# Side-chain changes in a minibinder against an HNH endonuclease

Target, an HNH endonuclease or one domain of it: MVDKRKLNEKKFKNWEEFEWGRRYWYEVEGKLGWKARYVKEVDINENTLRFYQEIYDNDGRQIEVHHKYPIDEGHIRLKDKT

Starting minibinder, 70 residues: EDEIIRRGKILASIYPDKPVERAEVLSIVRRREGDIYTYYVNIRVTFEDGTVEDFFDIIREPVSESELNQ

Modelled complex:
Amino acid sequence: MVDKRKLNEKKFKNWEEFEWGRRYWYEVEGKLGWKARYVKEVDINENTLRFYQEIYDNDGRQIEVHHKYPIDEGHIRLKDKT
Amino acid sequence: EDEIIRRGKILASIYPDKPVERAEVLSIVRRREGDIYTYYVNIRVTFEDGTVEDFFDIIREPVSESELNQ
């Protein structure tokens, strides 16, 4: 049993499987009908590939994505693929 | 506030091998940019292995209609 997978499933509640891994997402209700979606993409070993935040307005339209400066949490280093 | 704690726990999931024990809000700084409030939040996460990491998160929300109409 993979503890990392269980943790991600319980924490995010939503996921979709792909051949490269999984995409987890968790929606957090904001104020005035806005919401944020935290999306984590992992490989088949549950190693984090990407992590980003999407912000939706009260019409459900995506108005922001935090790709412009990914938040490095101290262990996600900038990596160049060569 | 409870939402902020929840967001901090989600941010800590970047470490897939480190179950979170607890999270606490260290600071909240609010900035208004026109019709949007931006919250700059520092969250301290304690992992079950005893290590501690501070995470930075950005939360945006609309300025209320009353504040916009001022």

The site lies largely on the target's strands, which present aromatic and aliphatic residues (Y26, V28, W34, Y38, F51, I55) among polar and charged ones (K31, K40, Q53, E64, H66, K68). Helical residues such as L7, K11 and F12 and loop residues such as T48, H75 and R77 also belong to it.

All structures and outcomes here are computed predictions, untested by experiment. Each round alters the baseline, meaning the best design so far, and is compared with it.

## Round 1: R6Y+I10W+F56L

The binder receives R6Y+I10W+F56L, and the predicted outcome for binding is a decline. Two large aromatic residues enter its first helix, and one leaves its third strand. Neither this variant nor the starting design can be placed reliably on the target, so contacts cannot explain the result. The starting design remains the baseline.

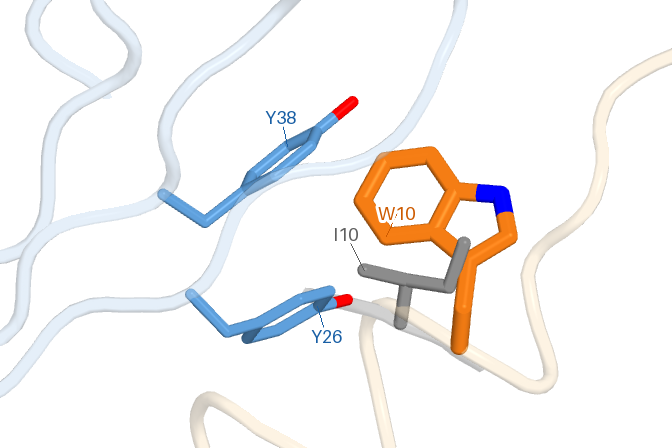
I10W near target Y26 and Y38, with the old binder laid onto the new pose, the old side chain in gray, the new one in orange and target residues in blue. These views use one predicted model apiece and draw its polar contacts as dashes; the text goes by what most predictions agree on, which may be fewer bonds.

## Round 2: R6N

With R6N, predicted binding goes up. The binder now adopts a defined position, in which N6 of the first helix just grazes target Y26. So light a contact is unlikely to supply much affinity, and the benefit may come from replacing a long, charged arginine with a small, neutral residue. R6N is carried forward.

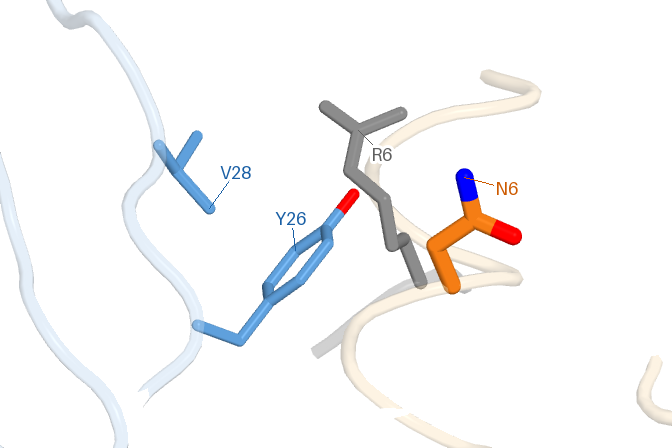
R6N beside target Y26 and V28.

## Round 3: V20S+E33W+P62F

After V20S+E33W+P62F, the binder is expected to hold the target more loosely than the baseline does. In the baseline, P62 of the third strand rests against target K31, L32 and W34, while binder V20 and E33 only brush target K11 and R77, respectively. The variant has no dependable placement. Phenylalanine may be too large for the space that proline fills, but the three changes cannot be separated, and all are dropped.

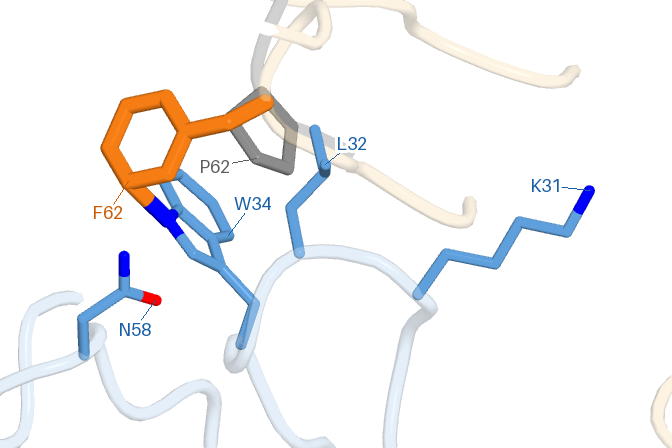
P62F with target K31, L32, W34 and N58.

## Round 4: P19F+Y39D+I58S

Modeling suggests that, with P19F+Y39D+I58S, the binder gains affinity. In a binder loop, P19 has no lasting contact, whereas F19 lies against target L7. In the third strand, I58 leans on target H75 and makes a backbone hydrogen bond to target Q53; S58 instead hydrogen-bonds to target H66 and H75. Y39D, in the second strand, removes a faint contact with target K31.

Elsewhere, binder D57 exchanges a salt bridge with target K68 for a hydrogen bond to target Q53, and binder D35 pairs with target R77. A ring against leucine and a hydroxyl beside histidines are both plausible matches, though no single change can take the credit. All three enter the baseline.

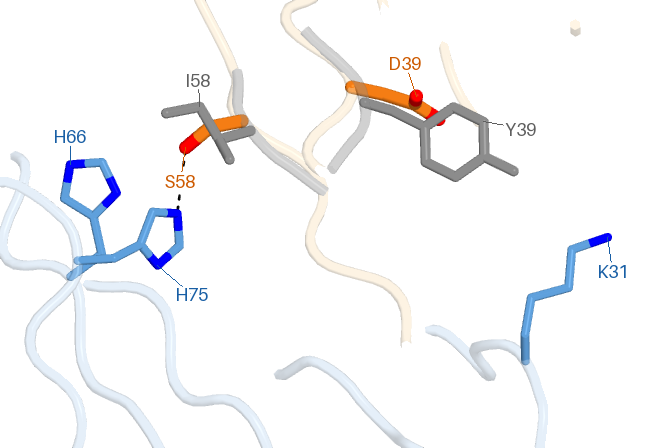
I58S and Y39D with target K31, H66 and H75.

## Round 5: I14L

For the I14L variant, modeled binding deteriorates. I14, in the binder's first helix, contacts target T48, F51 and Y69 and makes a backbone hydrogen bond to T48. Leucine keeps the aromatic neighbors but loses T48 altogether. Hydrogen bonds from binder E3, F56 and D57 to target Y26, K68 and Q53, respectively, also disappear. This suggests that moving the side chain's branch point shifts how the whole binder sits. I14 is retained.

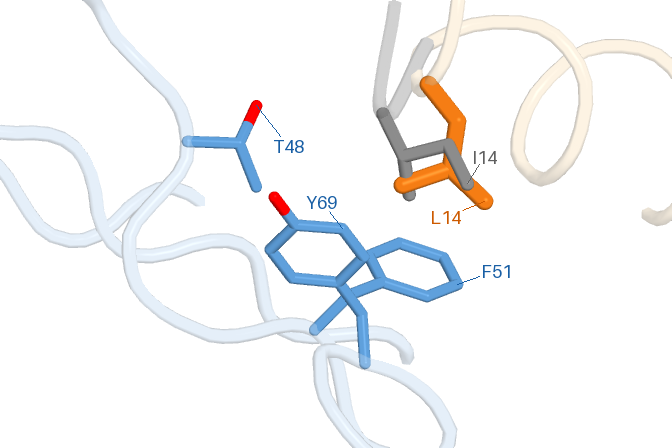
I14L with target T48, F51 and Y69.

## Round 6: I10Y+S13W+S58T

The changes I10Y+S13W+S58T are made, and the predicted outcome is a steep decline in binding. In the baseline's first helix, I10 nestles among target K11, F12, Y26, Y38 and F51, and S13 hydrogen-bonds to target K40. Binder S58 engages the target's two histidines. Each replacement adds bulk at an occupied spot, and the variant no longer docks convincingly. Crowding is a likely cause, although the position responsible is unknown. The baseline stands.

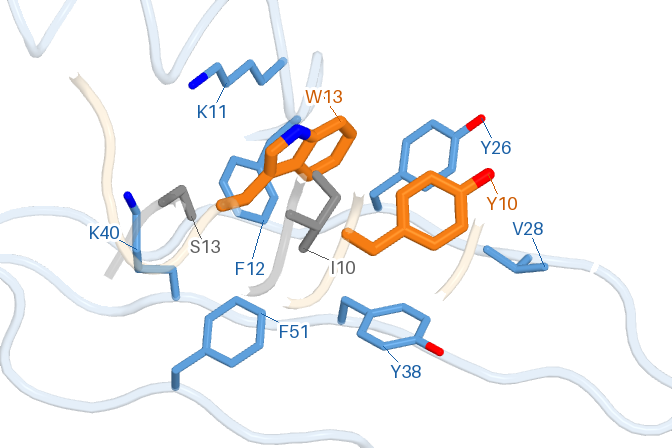
I10Y and S13W among target K11, F12, Y26, V28, Y38, K40 and F51.

## Round 7: I43Y

With I43Y, computed binding goes up. Neither residue at this position in the binder's second strand keeps in contact with the target. The one difference at the interface, a loss of packing between binder I14 and target T48, does not explain the gain. An effect on the binder's own fold is possible. I43Y is carried forward.

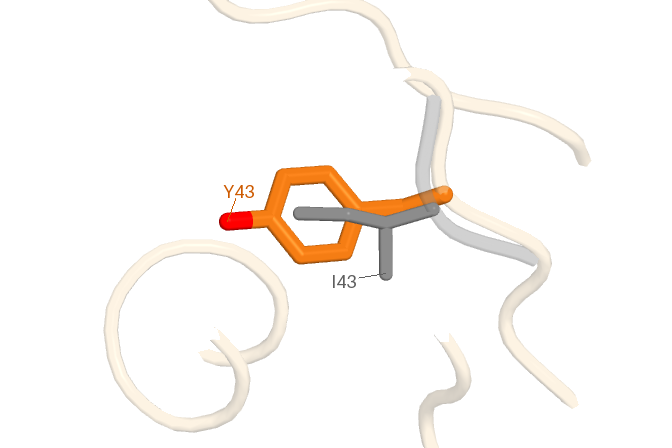
I43Y, with no target residue close enough to draw.

## Round 8: E3D+F19R+I36K

After E3D+F19R+I36K, the binder is predicted to grip the target more loosely than the baseline does. E3, in the first helix, hydrogen-bonds to target Y26 and lies along it and V28, which the shorter aspartate hardly reaches. Likewise, F19R gives up most of the loop's hydrophobic contact with target V2 and L7.

In the second strand, K36 still meets target W34 and gains a salt bridge with target E64. However, it also brings positive charge near target R77, whose salt bridge with binder D35 is lost. The new ion pair apparently cannot offset the combined losses, and the changes are discarded.

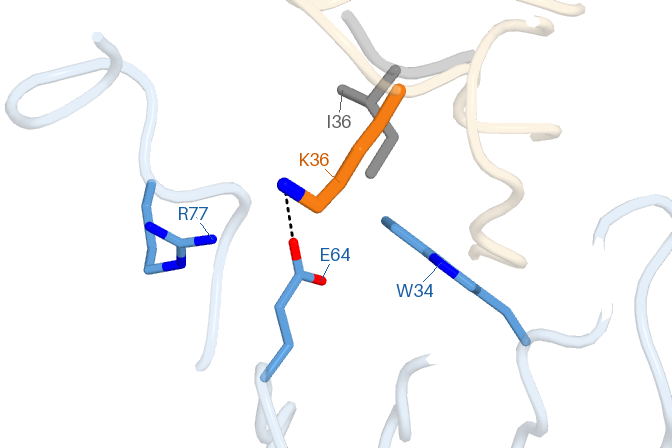
I36K with target W34, E64 and R77.

## Round 9: K18L+E53K+S66E

Modeling indicates that K18L+E53K+S66E gives the binder more affinity. The positions lie in a loop, the third strand and the second helix, and none engages the target steadily before or after. Binder R30 no longer sits close to target K31, so reduced repulsion between positive charges may contribute indirectly. All three changes join the baseline.

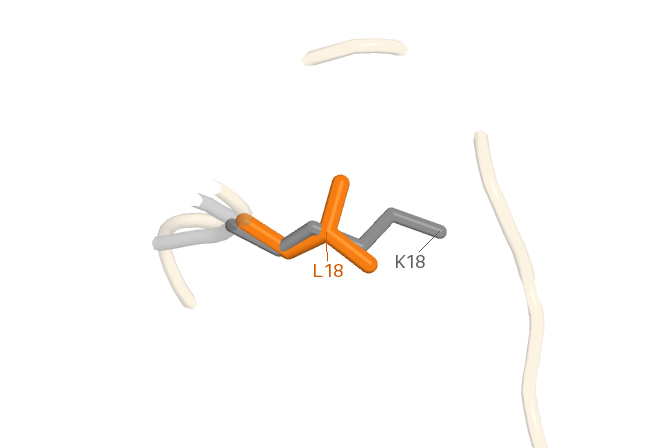
K18L, with no target residue near enough to be shown.

## Round 10: E61W

For the E61W variant, binding is expected to deteriorate. Both side chains at this third-strand position rest on target K31, so the large ring finds no new partner. Meanwhile, binder S58 loses its backbone hydrogen bond to target H75, and binder R60 and P62 come away from target I55 and K31, respectively. Binder R30 again approaches target K31. Despite some new packing nearby, tryptophan appears to unsettle the strand, and E61 is kept.

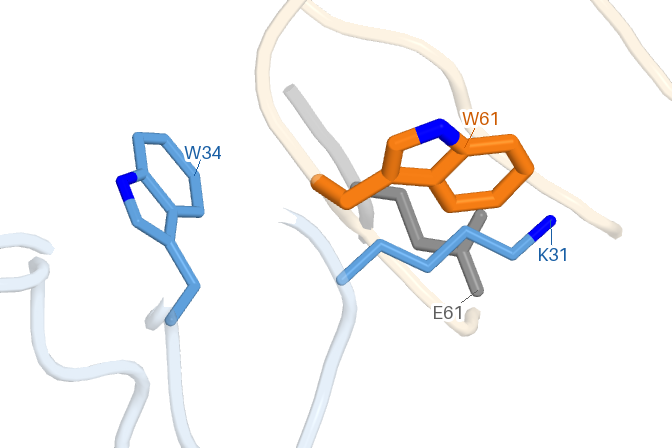
E61W beside target K31 and W34.

## Round 11: I36S

The binder receives I36S, and the predicted outcome is essentially no change in binding. Serine preserves the contact with target W34 and adds a hydrogen bond to target R77. Binder R60 also reaches target W34, but binder E61 and P62 lose their contacts with target K31. Gains and losses may cancel, and the baseline keeps I36.

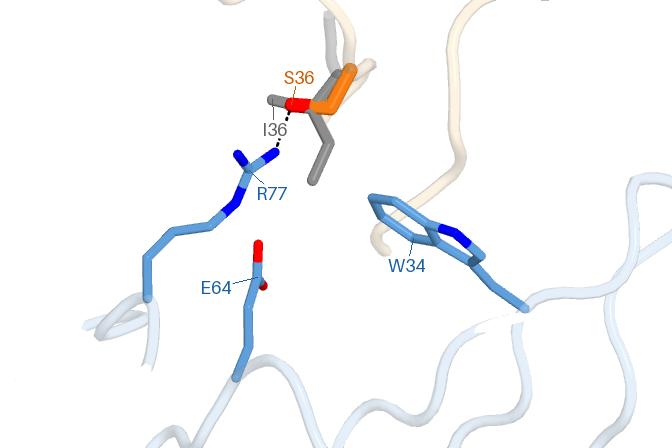
I36S with target W34, E64 and R77.

## Round 12: D57S

With D57S, predicted binding goes down sharply. D57, in the binder's third strand, lies against target Y38 and hydrogen-bonds to both Y38 and Q53. With serine, the binder has no reliable position on the target. A carboxylate can accept hydrogen bonds from both partners at once, which a shorter side chain with a single hydroxyl presumably cannot manage here. D57 stays.

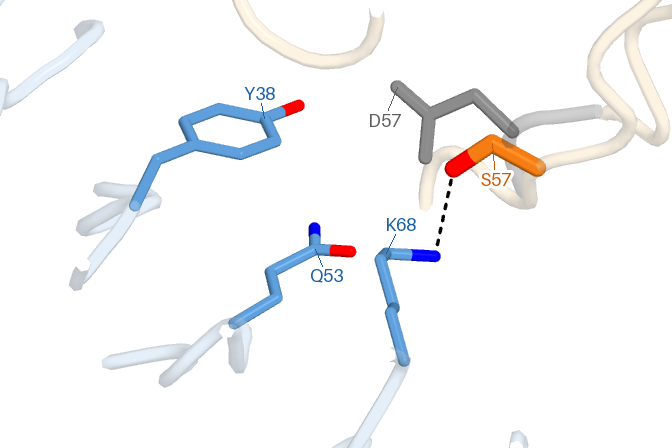
D57S with target Y38, Q53 and K68.

## Round 13: E1Q+D54N

After E1Q+D54N, the binder is computed to hold the target more tightly than the baseline does. Each change turns an acid into its neutral amide, one at the N-terminus and one in the third strand. Neither position has a persistent target contact in either form, so the contacts leave the gain unexplained. Both changes are carried forward.

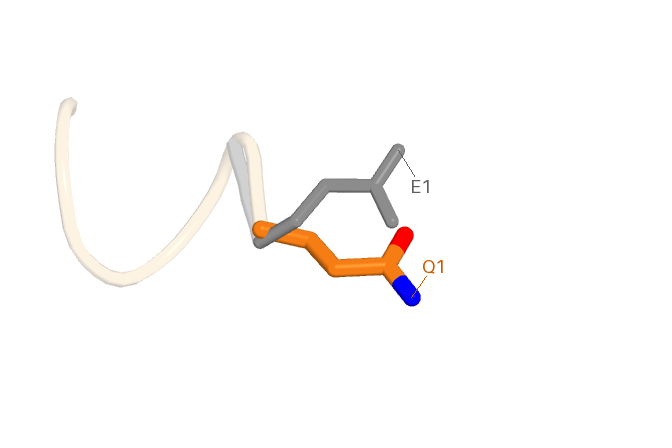
E1Q, with no target residue within drawing range.

## Round 14: L11Q+D35Y+D57M

Modeling suggests that, with L11Q+D35Y+D57M, the binder loses a great deal of affinity. L11, in the first helix, fits against target Y38, F51 and K68; glutamine hydrogen-bonds to K68 but leaves both rings. D35Y removes a binder loop's salt bridge with target R77. M57 still touches target Y38 but lacks aspartate's hydrogen bonds, and binder S13 also loses its bonds to target K40. Each change removes chemistry suited to its surroundings, so all may contribute. None is kept.

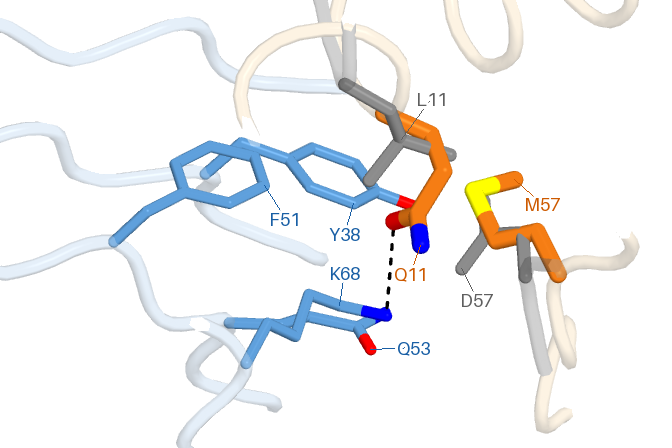
L11Q and D57M with target Y38, F51, Q53 and K68.

## Round 15: D57A

For the D57A variant, predicted binding deteriorates severely. A methyl group cannot hydrogen-bond to target Y38 or Q53, and the binder's placement again becomes uncertain. Together with the serine and methionine variants, this suggests that position 57 needs hydrogen-bond acceptors with enough reach. The baseline is unchanged.

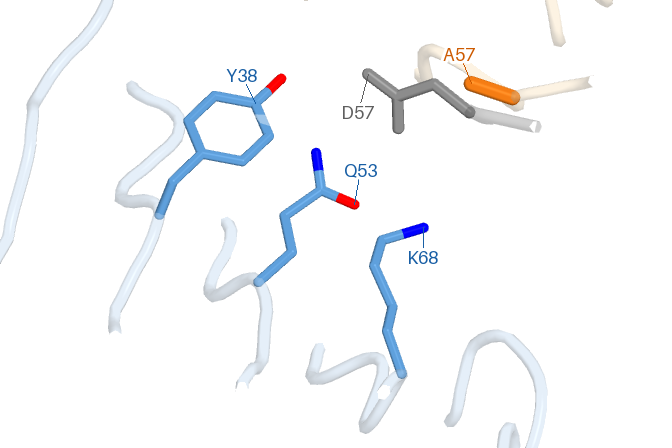
D57A with target Y38, Q53 and K68.

## Round 16: I10V+I36S+E61K

The changes I10V+I36S+E61K are made, and the computed outcome is a large decline in binding. V10 keeps all of isoleucine's target neighbors, though it may fill the space less well. S36 only skims target W34 and R77, and K61 leaves target K31, perhaps through charge repulsion. Binder E3 also loses target Y26, and binder D35 loses its salt bridge with target R77. Because I36S alone is about neutral, suspicion falls on I10V, E61K or the combination. The set is dropped.

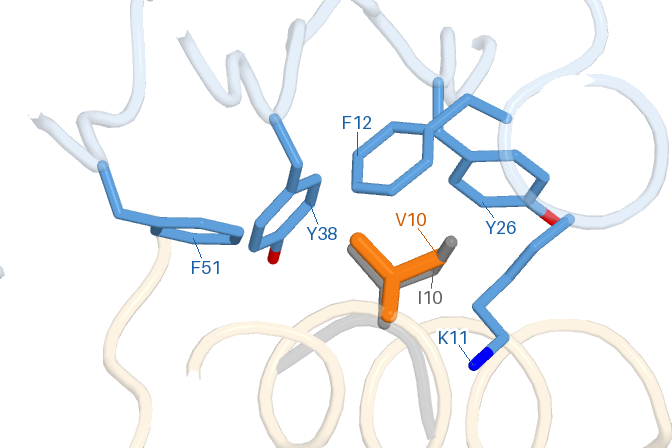
I10V among target K11, F12, Y26, Y38 and F51.

## Round 17: R7A+F56Y+E61Q

With R7A+F56Y+E61Q, modeled binding falls a long way. R7, in the first helix, stretches across target V28 and Y38 and hydrogen-bonds to the latter; alanine retains only packing with Y38. F56Y loses the third strand's backbone hydrogen bond to target K68, and binder S13 loses a hydrogen bond to target K40. New bonds from binder Q61 to the backbone of target K31 and from binder N6 to target Y26 apparently do not compensate. The individual effects are unresolved, and the baseline stands.

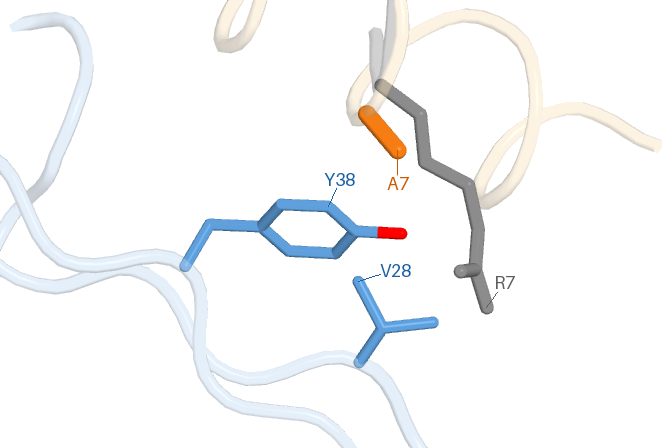
R7A beside target V28 and Y38.

## The final design

The best design is the baseline from round 13, which carries E1Q+R6N+K18L+P19F+Y39D+I43Y+E53K+D54N+I58S+S66E and is predicted to bind far better than the starting design.

Final sequence: QDEIINRGKILASIYPDLFVERAEVLSIVRRREGDIYTDYVNYRVTFEDGTVKNFFDSIREPVSEEELNQ

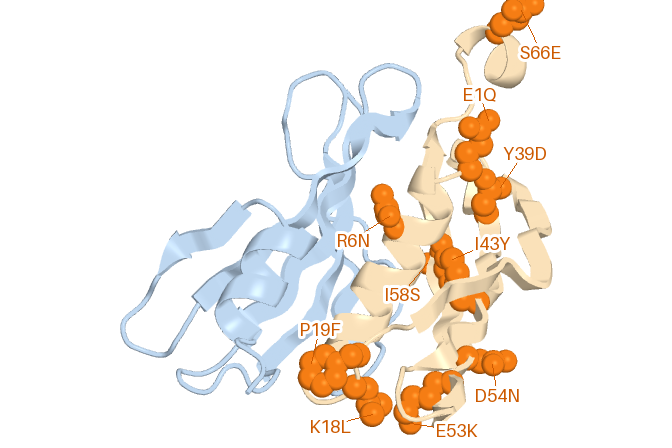
The whole final complex, with the target in pale blue, the binder in pale orange and the side chains that differ from the start as orange spheres.

## What the predictions favor

On the binder's first helix, the predictions favor medium-sized aliphatic residues: I10, L11 and I14 together cover the target's aromatic patch of F12, Y26, Y38 and F51. Around them, binder E3, R7 and S13 supply hydrogen bonds to target Y26, Y38 and K40, respectively. In the following loop, acidic D17 pairs with target K4, and hydrophobic F19 covers target V2 and L7.

On the third strand, the clearest preference is for aspartate at 57, bonded to target Y38 and Q53. A small hydroxyl residue at 58 suits target H66 and H75. Binder F56 makes a backbone bond to target K68, binder R60 pairs with target E64, and binder E61 and P62 rest on the region around target K31. Outside this strand, acidic D35 complements target R77, while position 36 tolerates isoleucine or serine.

Single changes argue against leucine at 14, serine or alanine at 57, and tryptophan at 61. Grouped changes argue, less certainly, against added bulk at 10, 13, 58 and 62, shorter side chains at 3, 7 and 10, a polar residue at 11, and positive charge at 19, 36 and 61. Overall, the predictions favor preserving the aliphatic core and its surrounding hydrogen bonds while exploring positions away from the interface, where several of the gains arise.